Designing a nanobody against a fungal SCP2 domain-containing protein

Target, a fungal SCP2 domain-containing protein: MSVSVDGFKSSLAFSQLKVGIDGLSATEKQAMVKQTGAVFEFLVKNAAGAQQAWTLDLKNQAGLTLEKGEVTKEAGAKPDITISVKDEDFVALAQGKLNGQKAFMSGKIKVKGAVMLATSKYN

Starting nanobody, numbered sequentially along the chain: QVQLVESGGGLVQPGGRLRLSCAASGFTGLIYRMQWYRQSPGTERELVAAINLLIGTTDYGDSVKGRFTISRDNAKTTVYLEMNSLKPEDTATYYCSAQGIISQYWGRGTQVTVSS

Backbone model:
Amino acid sequence: MSVSVDGFKSSLAFSQLKVGIDGLSATEKQAMVKQTGAVFEFLVKNAAGAQQAWTLDLKNQAGLTLEKGEVTKEAGAKPDITISVKDEDFVALAQGKLNGQKAFMSGKIKVKGAVMLATSKYN
Amino acid sequence: QVQLVESGGGLVQPGGRLRLSCAASGFTGLIYRMQWYRQSPGTERELVAAINLLIGTTDYGDSVKGRFTISRDNAKTTVYLEMNSLKPEDTATYYCSAQGIISQYWGRGTQVTVSS
Repeated sequence: MSVSVDGFKSSLAFSQLKVGIDGLSATEKQAMVKQTGAVFEFLVKNAAGAQQAWTLDLKNQAGLTLEKGEVTKEAGAKPDITISVKDEDFVALAQGKLNGQKAFMSGKIKVKGAVMLATSKYN
Repeated sequence: QVQLVESGGGLVQPGGRLRLSCAASGFTGLIYRMQWYRQSPGTERELVAAINLLIGTTDYGDSVKGRFTISRDNAKTTVYLEMNSLKPEDTATYYCSAQGIISQYWGRGTQVTVSS
């Protein structure tokens, strides 16, 4: 299933992420799930003011799904953490041109939910 | 707690090569990017190379592009830096860094010295 949405520059990064996850072996997926154990929701807002969500499941089965505004989300995993970001900032984060810690401190990304899972500092 | 341990530094002649390793442990939560930075005395740390652990994309500083290669062990949280055609200006302490969504972790560094 495609995770690309017209009007969102982030679509390329999410498409690459999906290809990467789908290409992992069962052992690699299990390790990622064990290490992370969380469902992430990315709320991305583009320059036109439209908002789109992607869900990265690293708790149940490693996978990336697209949540469209006009498509009702099936009953599924609730996110443990929600990350809100502008489309351009998400692309910059994926490219490494924007540091995630600095982006959080400056308010370029907003984090809701299980913040400790996002930091990996103390368990 | 996340711990990053660099190894593989040393003294090498100009034109030589080295391979640095960074072994990461103690991760809980999402670490999606790992990087190598370097710093010479009196300078700011500069990005050398980075790899996105989820999608595999890489990025390099302009001064090392084409000479250095970052890679990872697919089954582990270990990254490598292959350094070829080393120059005296590559002399620095090289630090491994791991990037979580809102956090960043640093290793203690390994010294690379390129000298005749």

Every structure and binding outcome here is a prediction, with no affinity measurements behind it.

The first variant combines Y32F and R33W in CDR1, and it scores far below the starting design, which remains the baseline. Binder Tyr32 only grazes target Leu93, while Arg33 rests against target Gly96. The variant has no reliable pose, so it is unclear whether the trouble is the missing hydroxyl or the exchange of a flexible, charged side chain for a bulky indole.

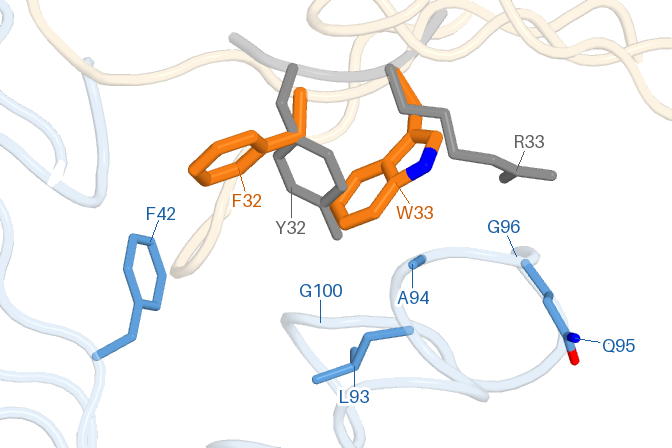
Y32F and R33W overlaid on the baseline pose near target Leu93 and Gly96, with old side chains gray, new ones orange and target residues blue. Each close-up shows one of several predicted models, with close polar atoms joined by dashes; some don't hold up in repeat predictions, and the text doesn't count them.

Pairing T28S with Y32L, also in CDR1, gives a predicted loss. Thr28 lies against the target's C-terminal Asn123, and serine takes away its methyl group, while leucine removes the aromatic ring at 32. Both mutations trim the loop's surface, but without a dependable pose neither can be singled out.

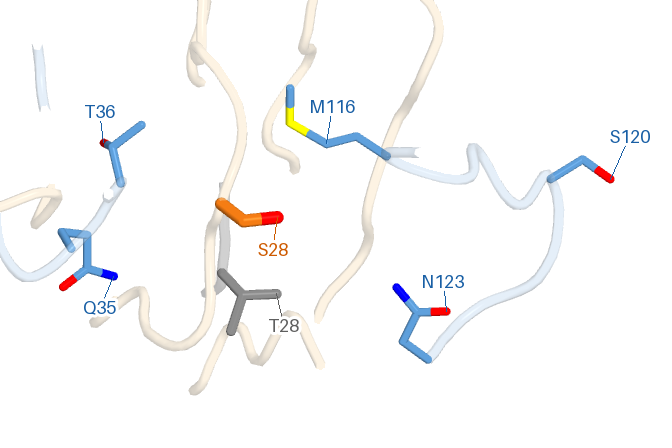
T28S beside target Gln35, Ser120 and Asn123.

I102F, alone in CDR3, ranks far lower. Ile102 nestles among target Phe104, Ile109, Ala118 and Thr119, and with phenylalanine the complex no longer settles into a convincing arrangement. Both side chains are hydrophobic, so I read this as a matter of shape: the site probably suits a compact branched group better than a flat ring.

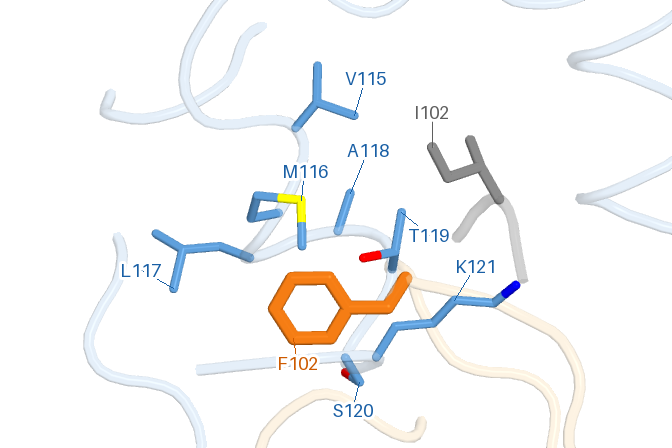
I102F overlaid on the baseline pose, with target residues Val115 to Lys121.

The variant carrying I55G and S103E is predicted to bind worse. Ile55 in CDR2 leans on Gln16 and Leu17 of a target helix, and Ser103 in CDR3 touches target Thr119. Glycine gives up the side-chain packing, and glutamate brings a larger, charged group close to the target. Either could explain why the pose becomes uncertain.

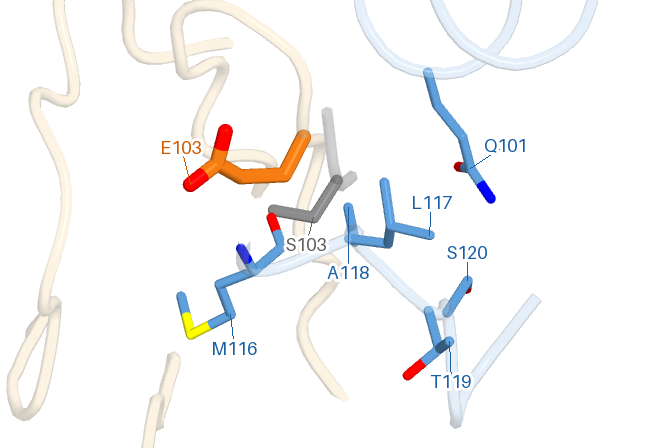
S103E near target Gln101, Ala118 and Thr119.

G29E with L30I produces a large predicted loss. In CDR1, Gly29 makes a backbone-to-backbone hydrogen bond with target Gln35, and Leu30 reaches target Phe40. Replacing glycine restricts the backbone, and isoleucine moves the branch point closer to it, so the loop may struggle to keep its shape. There is no trustworthy pose to check this against.

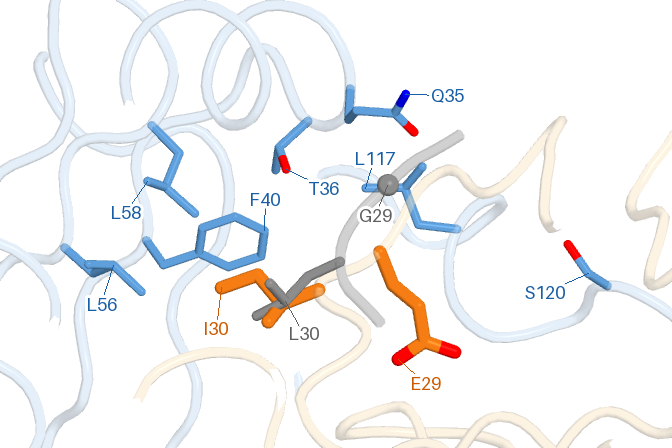
G29E and L30I with target Gln35, Thr36 and Phe40.

With L54I and Y105Q, the nanobody scores well below the baseline and has no clear placement. Leu54 in CDR2 sits against target Leu17 and Met32. Tyr105 in CDR3 lies along target Ser120 and hydrogen-bonds to the backbone of Thr119 and Ser120. The variant reshapes a hydrophobic contact and shortens a polar one at once, so their effects cannot be separated.

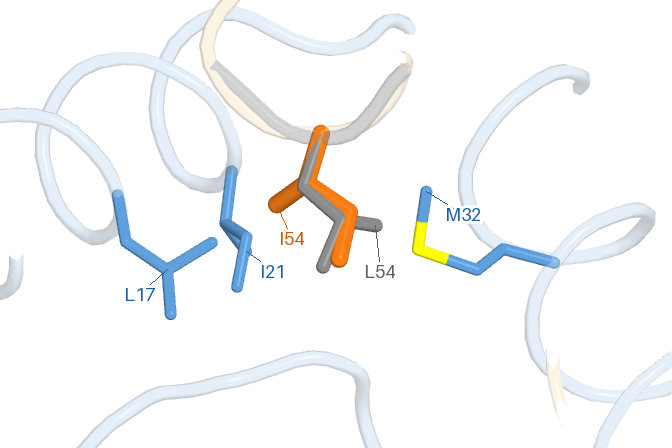
L54I overlaid on the baseline pose beside target Leu17, Ile21 and Met32.

L54M and Y105F, at the same positions, also rank much lower. Methionine keeps the hydrophobic character next to target Leu17 and Met32 but changes the shape, and phenylalanine keeps the ring without the hydroxyl that can bond to the target's backbone. These are conservative mutations, yet the pose again becomes unreliable, and either could be responsible.

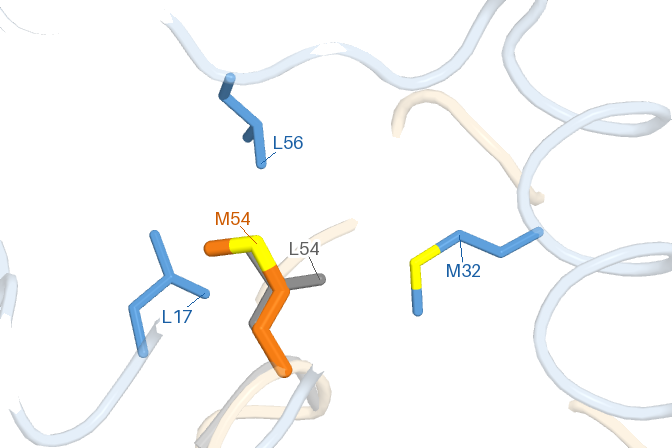
L54M overlaid on the baseline pose beside target Leu17, Met32 and Leu56.

Y32W on its own is predicted to bind worse, with no well-defined complex. Tyr32 has only that glancing contact with target Leu93, which explains little of the result. Tryptophan may be too broad here, or the hydroxyl may matter, since every replacement tried at 32 lacks it.

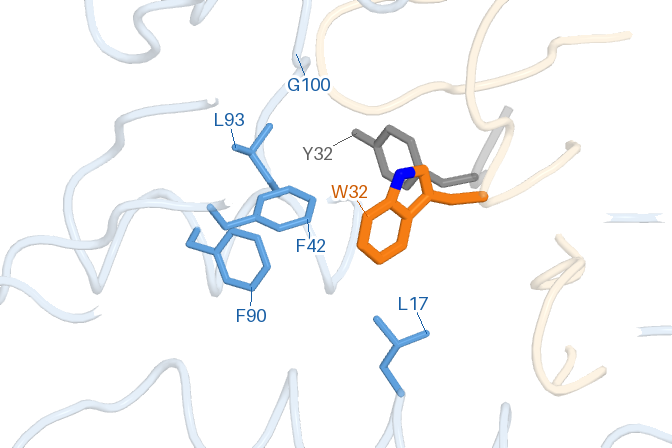
Y32W among target Leu17, Phe42, Phe90, Leu93 and Gly100.

I55Y, another single mutation, scores below the baseline. It puts a rigid aromatic ring where isoleucine meets target Gln16 and Leu17. The resulting pose is too uncertain to interpret, but an aliphatic chain plausibly fits this helix surface more easily.

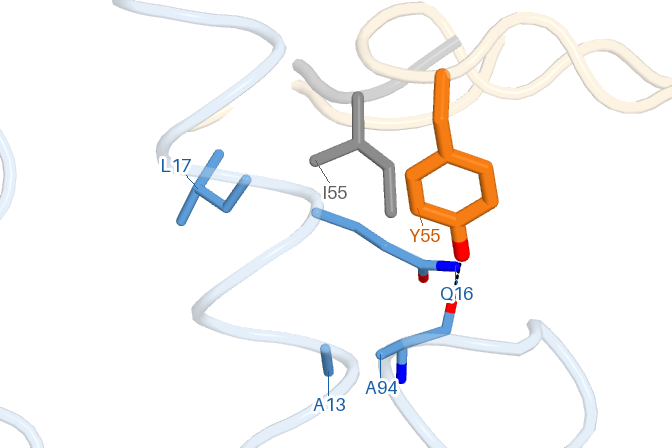
I55Y near target Ala13, Gln16, Leu17 and Ala94.

Combining L30I with S103V brings a large predicted loss and no credible pose. Both introduce branching next to the backbone, one facing target Phe40 and the other target Thr119, and valine also removes the serine hydroxyl. L30I is now common to two poor variants, which makes it suspect without isolating it.

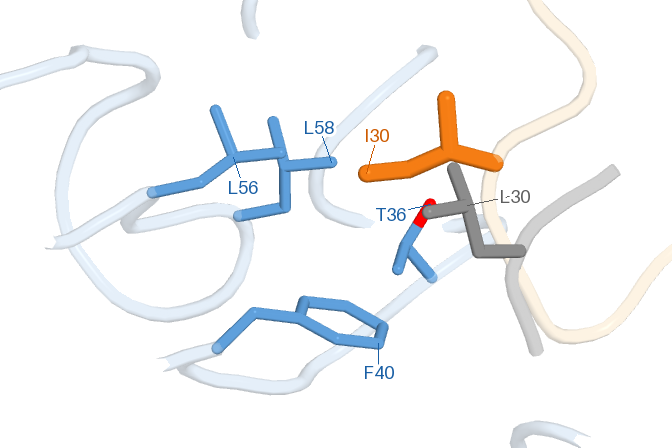
L30I with target Thr36, Phe40, Leu56 and Leu58.

F27D in CDR1 ranks far below the baseline. Phe27 merely brushes target Gln35, so lost contact hardly accounts for the variant's failure to dock consistently. In nanobodies this aromatic residue often supports the fold of CDR1, and a small, charged aspartate may leave the loop poorly organized.

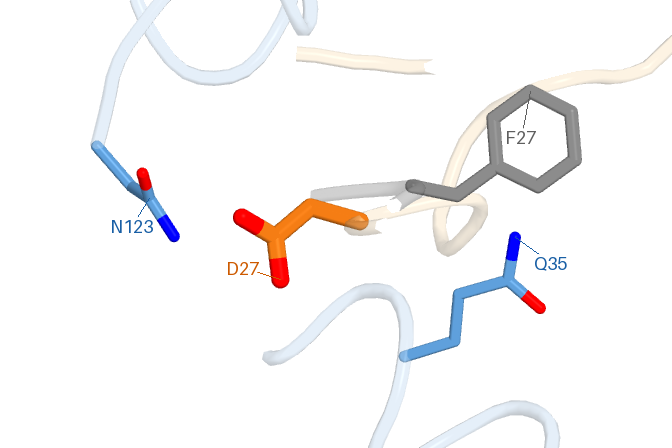
F27D overlaid on the baseline pose near target Gln35 and Asn123.

L30I together with I102F is predicted to bind much worse, again without a settled pose. This alters both the CDR1 contact with target Phe40 and the CDR3 contact around target Phe104 and Ala118. I102F causes a large loss by itself, so we learn only that L30I does not rescue it.

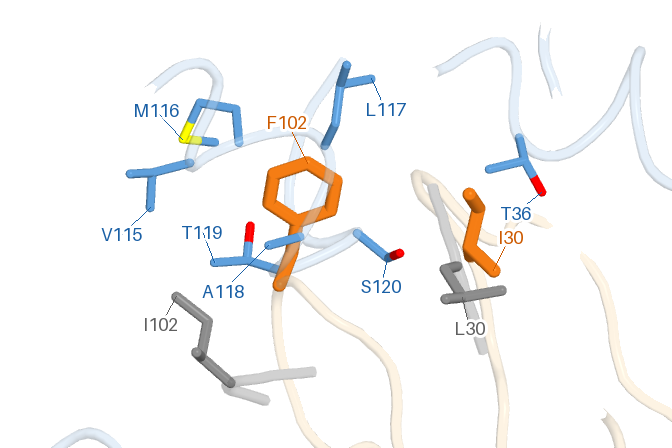
L30I and I102F overlaid on the baseline pose, with target Thr36 and Val115 to Ser120.

The variant with T28H and I55M scores above the baseline and takes its place. Where Thr28 touched target Asn123, His28 lies against target Tyr122, a reasonable partner for an imidazole ring. Met55 keeps the contacts with target Gln16 and Leu17, and its flexible chain may follow that surface more comfortably than tyrosine could. The visible change is at 28, but the gain belongs to the pair.

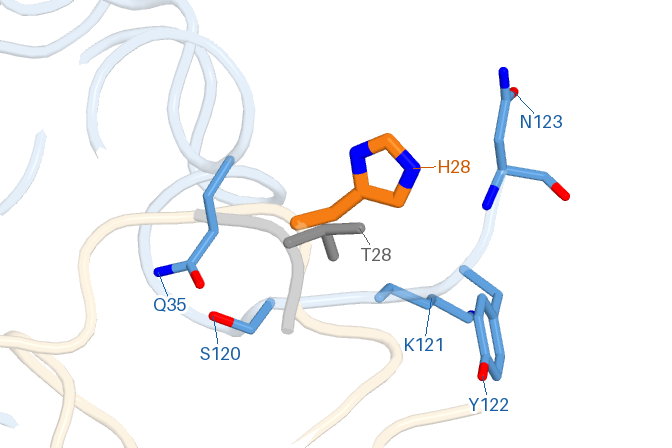
T28H beside target Ser120, Lys121, Tyr122 and Asn123.

F27N, made on this new baseline, gives a predicted loss. Phe27 now sits properly against target Gln35, whereas asparagine hardly reaches it. The backbone hydrogen bond between binder Gly29 and Gln35 also disappears, as does the bond from binder Tyr105 to the backbone of target Thr119. As with aspartate, a small polar residue seems unable to support the loop as the ring does.

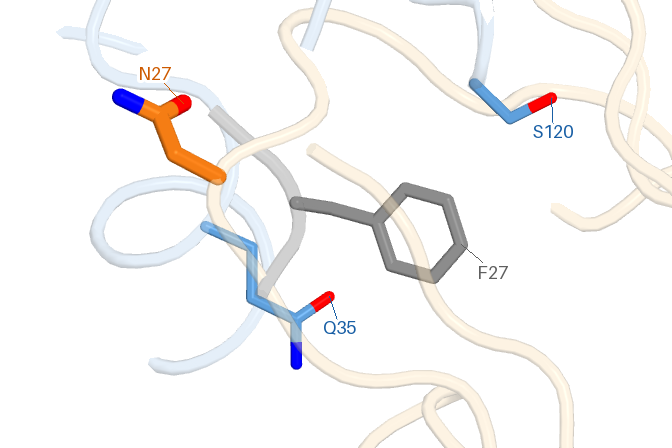
F27N with target Gln35 and Ser120.

G100E and Y105R, both in CDR3, rank higher and are carried forward. Binder Gly100 had no persistent contact, but Glu100 lies against target Thr119 and Ser120 and hydrogen-bonds to both the backbone and side chain of Ser120. Arg105 gives up the tyrosine's contacts there, so position 100 appears to take over that job, and Tyr105 is evidently replaceable in this setting.

Elsewhere, the binder's His28 backbone gains a hydrogen bond to target Ser120, Ser103 gains one to target Thr119, and the Gln104 backbone gains one to target Gln101, while the Gly29 bond to Gln35 is lost. The richer polar network is a plausible reason for the gain, though neither mutation is tested alone.

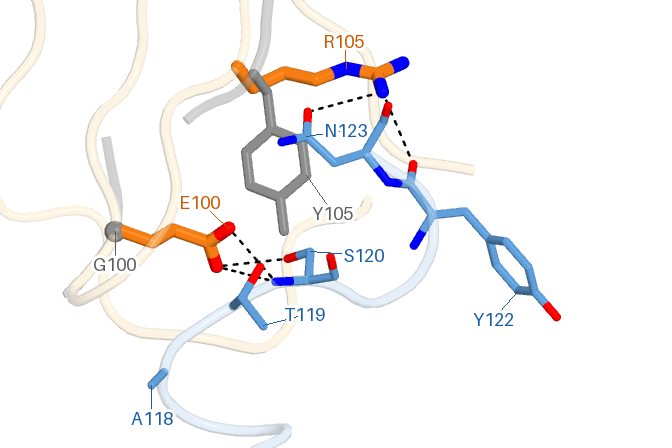
G100E and Y105R near target Ala118, Thr119, Ser120 and Tyr122.

I102W scores far below this baseline. Ile102 now contacts target Phe104, Ala118 and Thr119 and shares a backbone hydrogen bond with Ala118, whereas the tryptophan variant cannot be placed with confidence. Together with I102F, this suggests that the site has little room for an aromatic ring.

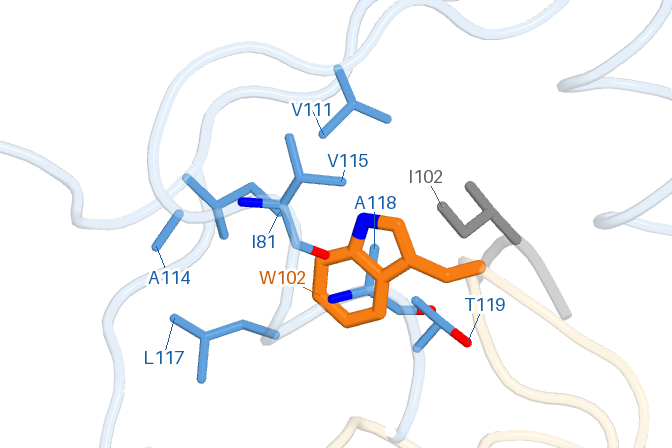
I102W overlaid on the baseline pose near target Val111, Val115, Ala118 and Thr119.

Q99D in CDR3 is predicted to bind better and becomes the baseline. Binder Gln99 hydrogen-bonded to target Asn99, but the shorter aspartate only skims it, and binder Gln104 loses its bond to Asn99 too. Meanwhile, binder Leu30 gains a backbone-to-backbone hydrogen bond with target Leu117. The local contacts do not explain the improvement; perhaps releasing Asn99 lets the loops seat better elsewhere.

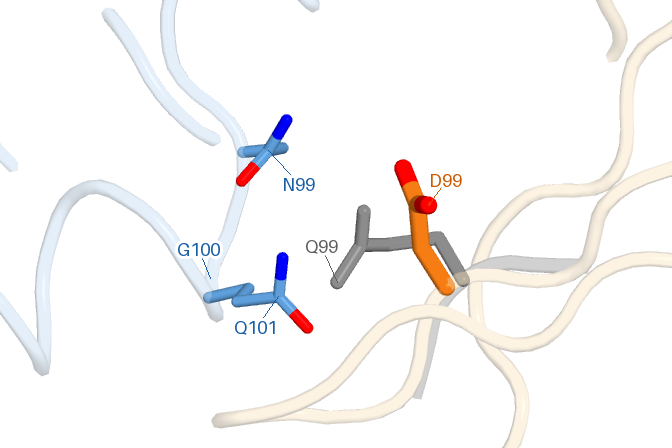
Q99D beside target Asn99, Gly100 and Gln101.

L30F with I101N brings a large predicted loss. Leu30 contacts target Phe40 and Leu58; Phe30 adds Thr36 and Leu56 but loses the backbone bond to Leu117. Ile101 in CDR3 contacts target Phe40, Ile83 and Ala118; Asn101 loses Ile83 and trades the backbone bond with Ala118 for a bond to the Leu117 backbone.

Binder Phe27, Gly29 and Ile102 pick up contacts, but His28 loses its hydrogen bonds to target Ser120 and Asn123, and Glu100 loses its bond to the Ser120 backbone. A larger ring and a polar amide in this hydrophobic site probably shift the loops, and the new contacts do not make up for it.

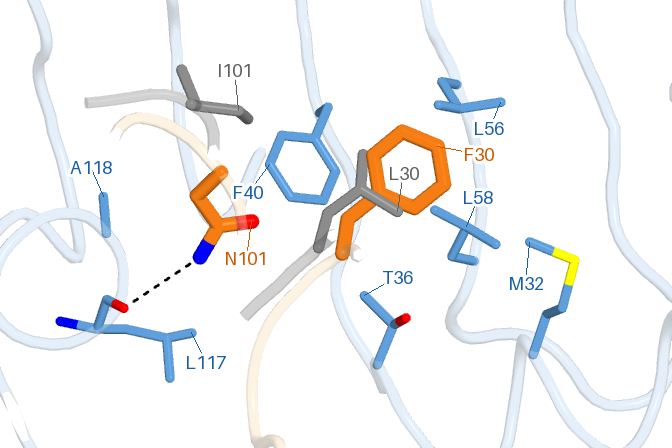
L30F and I101N among target Thr36, Phe40, Leu56, Leu58, Leu117 and Ala118.

R33Q with E100D ranks far lower and yields no dependable pose. Glutamine removes the charge and some of the length of Arg33, which rests on target Gly96. Aspartate keeps the charge of Glu100 but is one methylene shorter, possibly too short to bond with target Ser120. Either mutation could account for the loss.

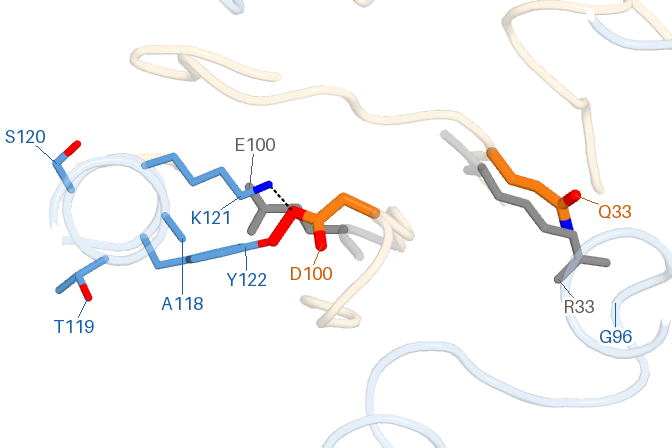
R33Q and E100D overlaid on the baseline pose, with target Gly96, Thr119 and Ser120.

The best design overall carries T28H, I55M, Q99D, G100E and Y105R. It ranks far above the starting nanobody, and its interface is predicted with confidence.

Final sequence: QVQLVESGGGLVQPGGRLRLSCAASGFHGLIYRMQWYRQSPGTERELVAAINLLMGTTDYGDSVKGRFTISRDNAKTTVYLEMNSLKPEDTATYYCSADEIISQRWGRGTQVTVSS

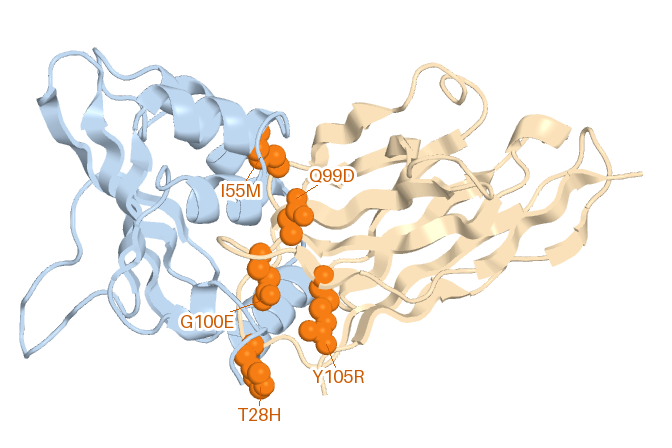
The whole final complex, with the target pale blue, the binder pale orange and side chains that differ from the start as orange spheres.

For this target, the predictions favor aliphatic side chains at the center of the interface. Binder Leu30 and Ile101 meet around target Phe40, reaching Leu58 and Ile83 respectively, and Ile102 fits against Phe104, Ala118 and Thr119. Their backbones also hydrogen-bond to target Leu117 and Ala118. In CDR2, Leu54 and Met55 cover target Gln16, Leu17 and Met32.

Around this core, the favored residues offer hydrogen bonds to the target's C-terminal stretch: Glu100 to Ser120, His28 to Ser120 and Asn123, and Ser103 to Thr119. The best design also keeps Phe27, Arg33 against target Gly96, and Tyr32, which now bonds to the backbone of target Gly100. Framework residues Asn74, Ala75 and Thr77 add contacts along the target helix bearing Glu28, Met32 and Gln35. Position 99 does better as aspartate than glutamine, and Tyr105 can be given up when Glu100 is present.

The clearest things to avoid are aromatic rings at 102, small polar residues at 27, tryptophan at 32 and tyrosine at 55. Changing Gly29, Leu30, Arg33, Leu54 or Ile101, or shortening Glu100, also goes with large predicted losses, though only in paired mutations, so those cautions are less certain.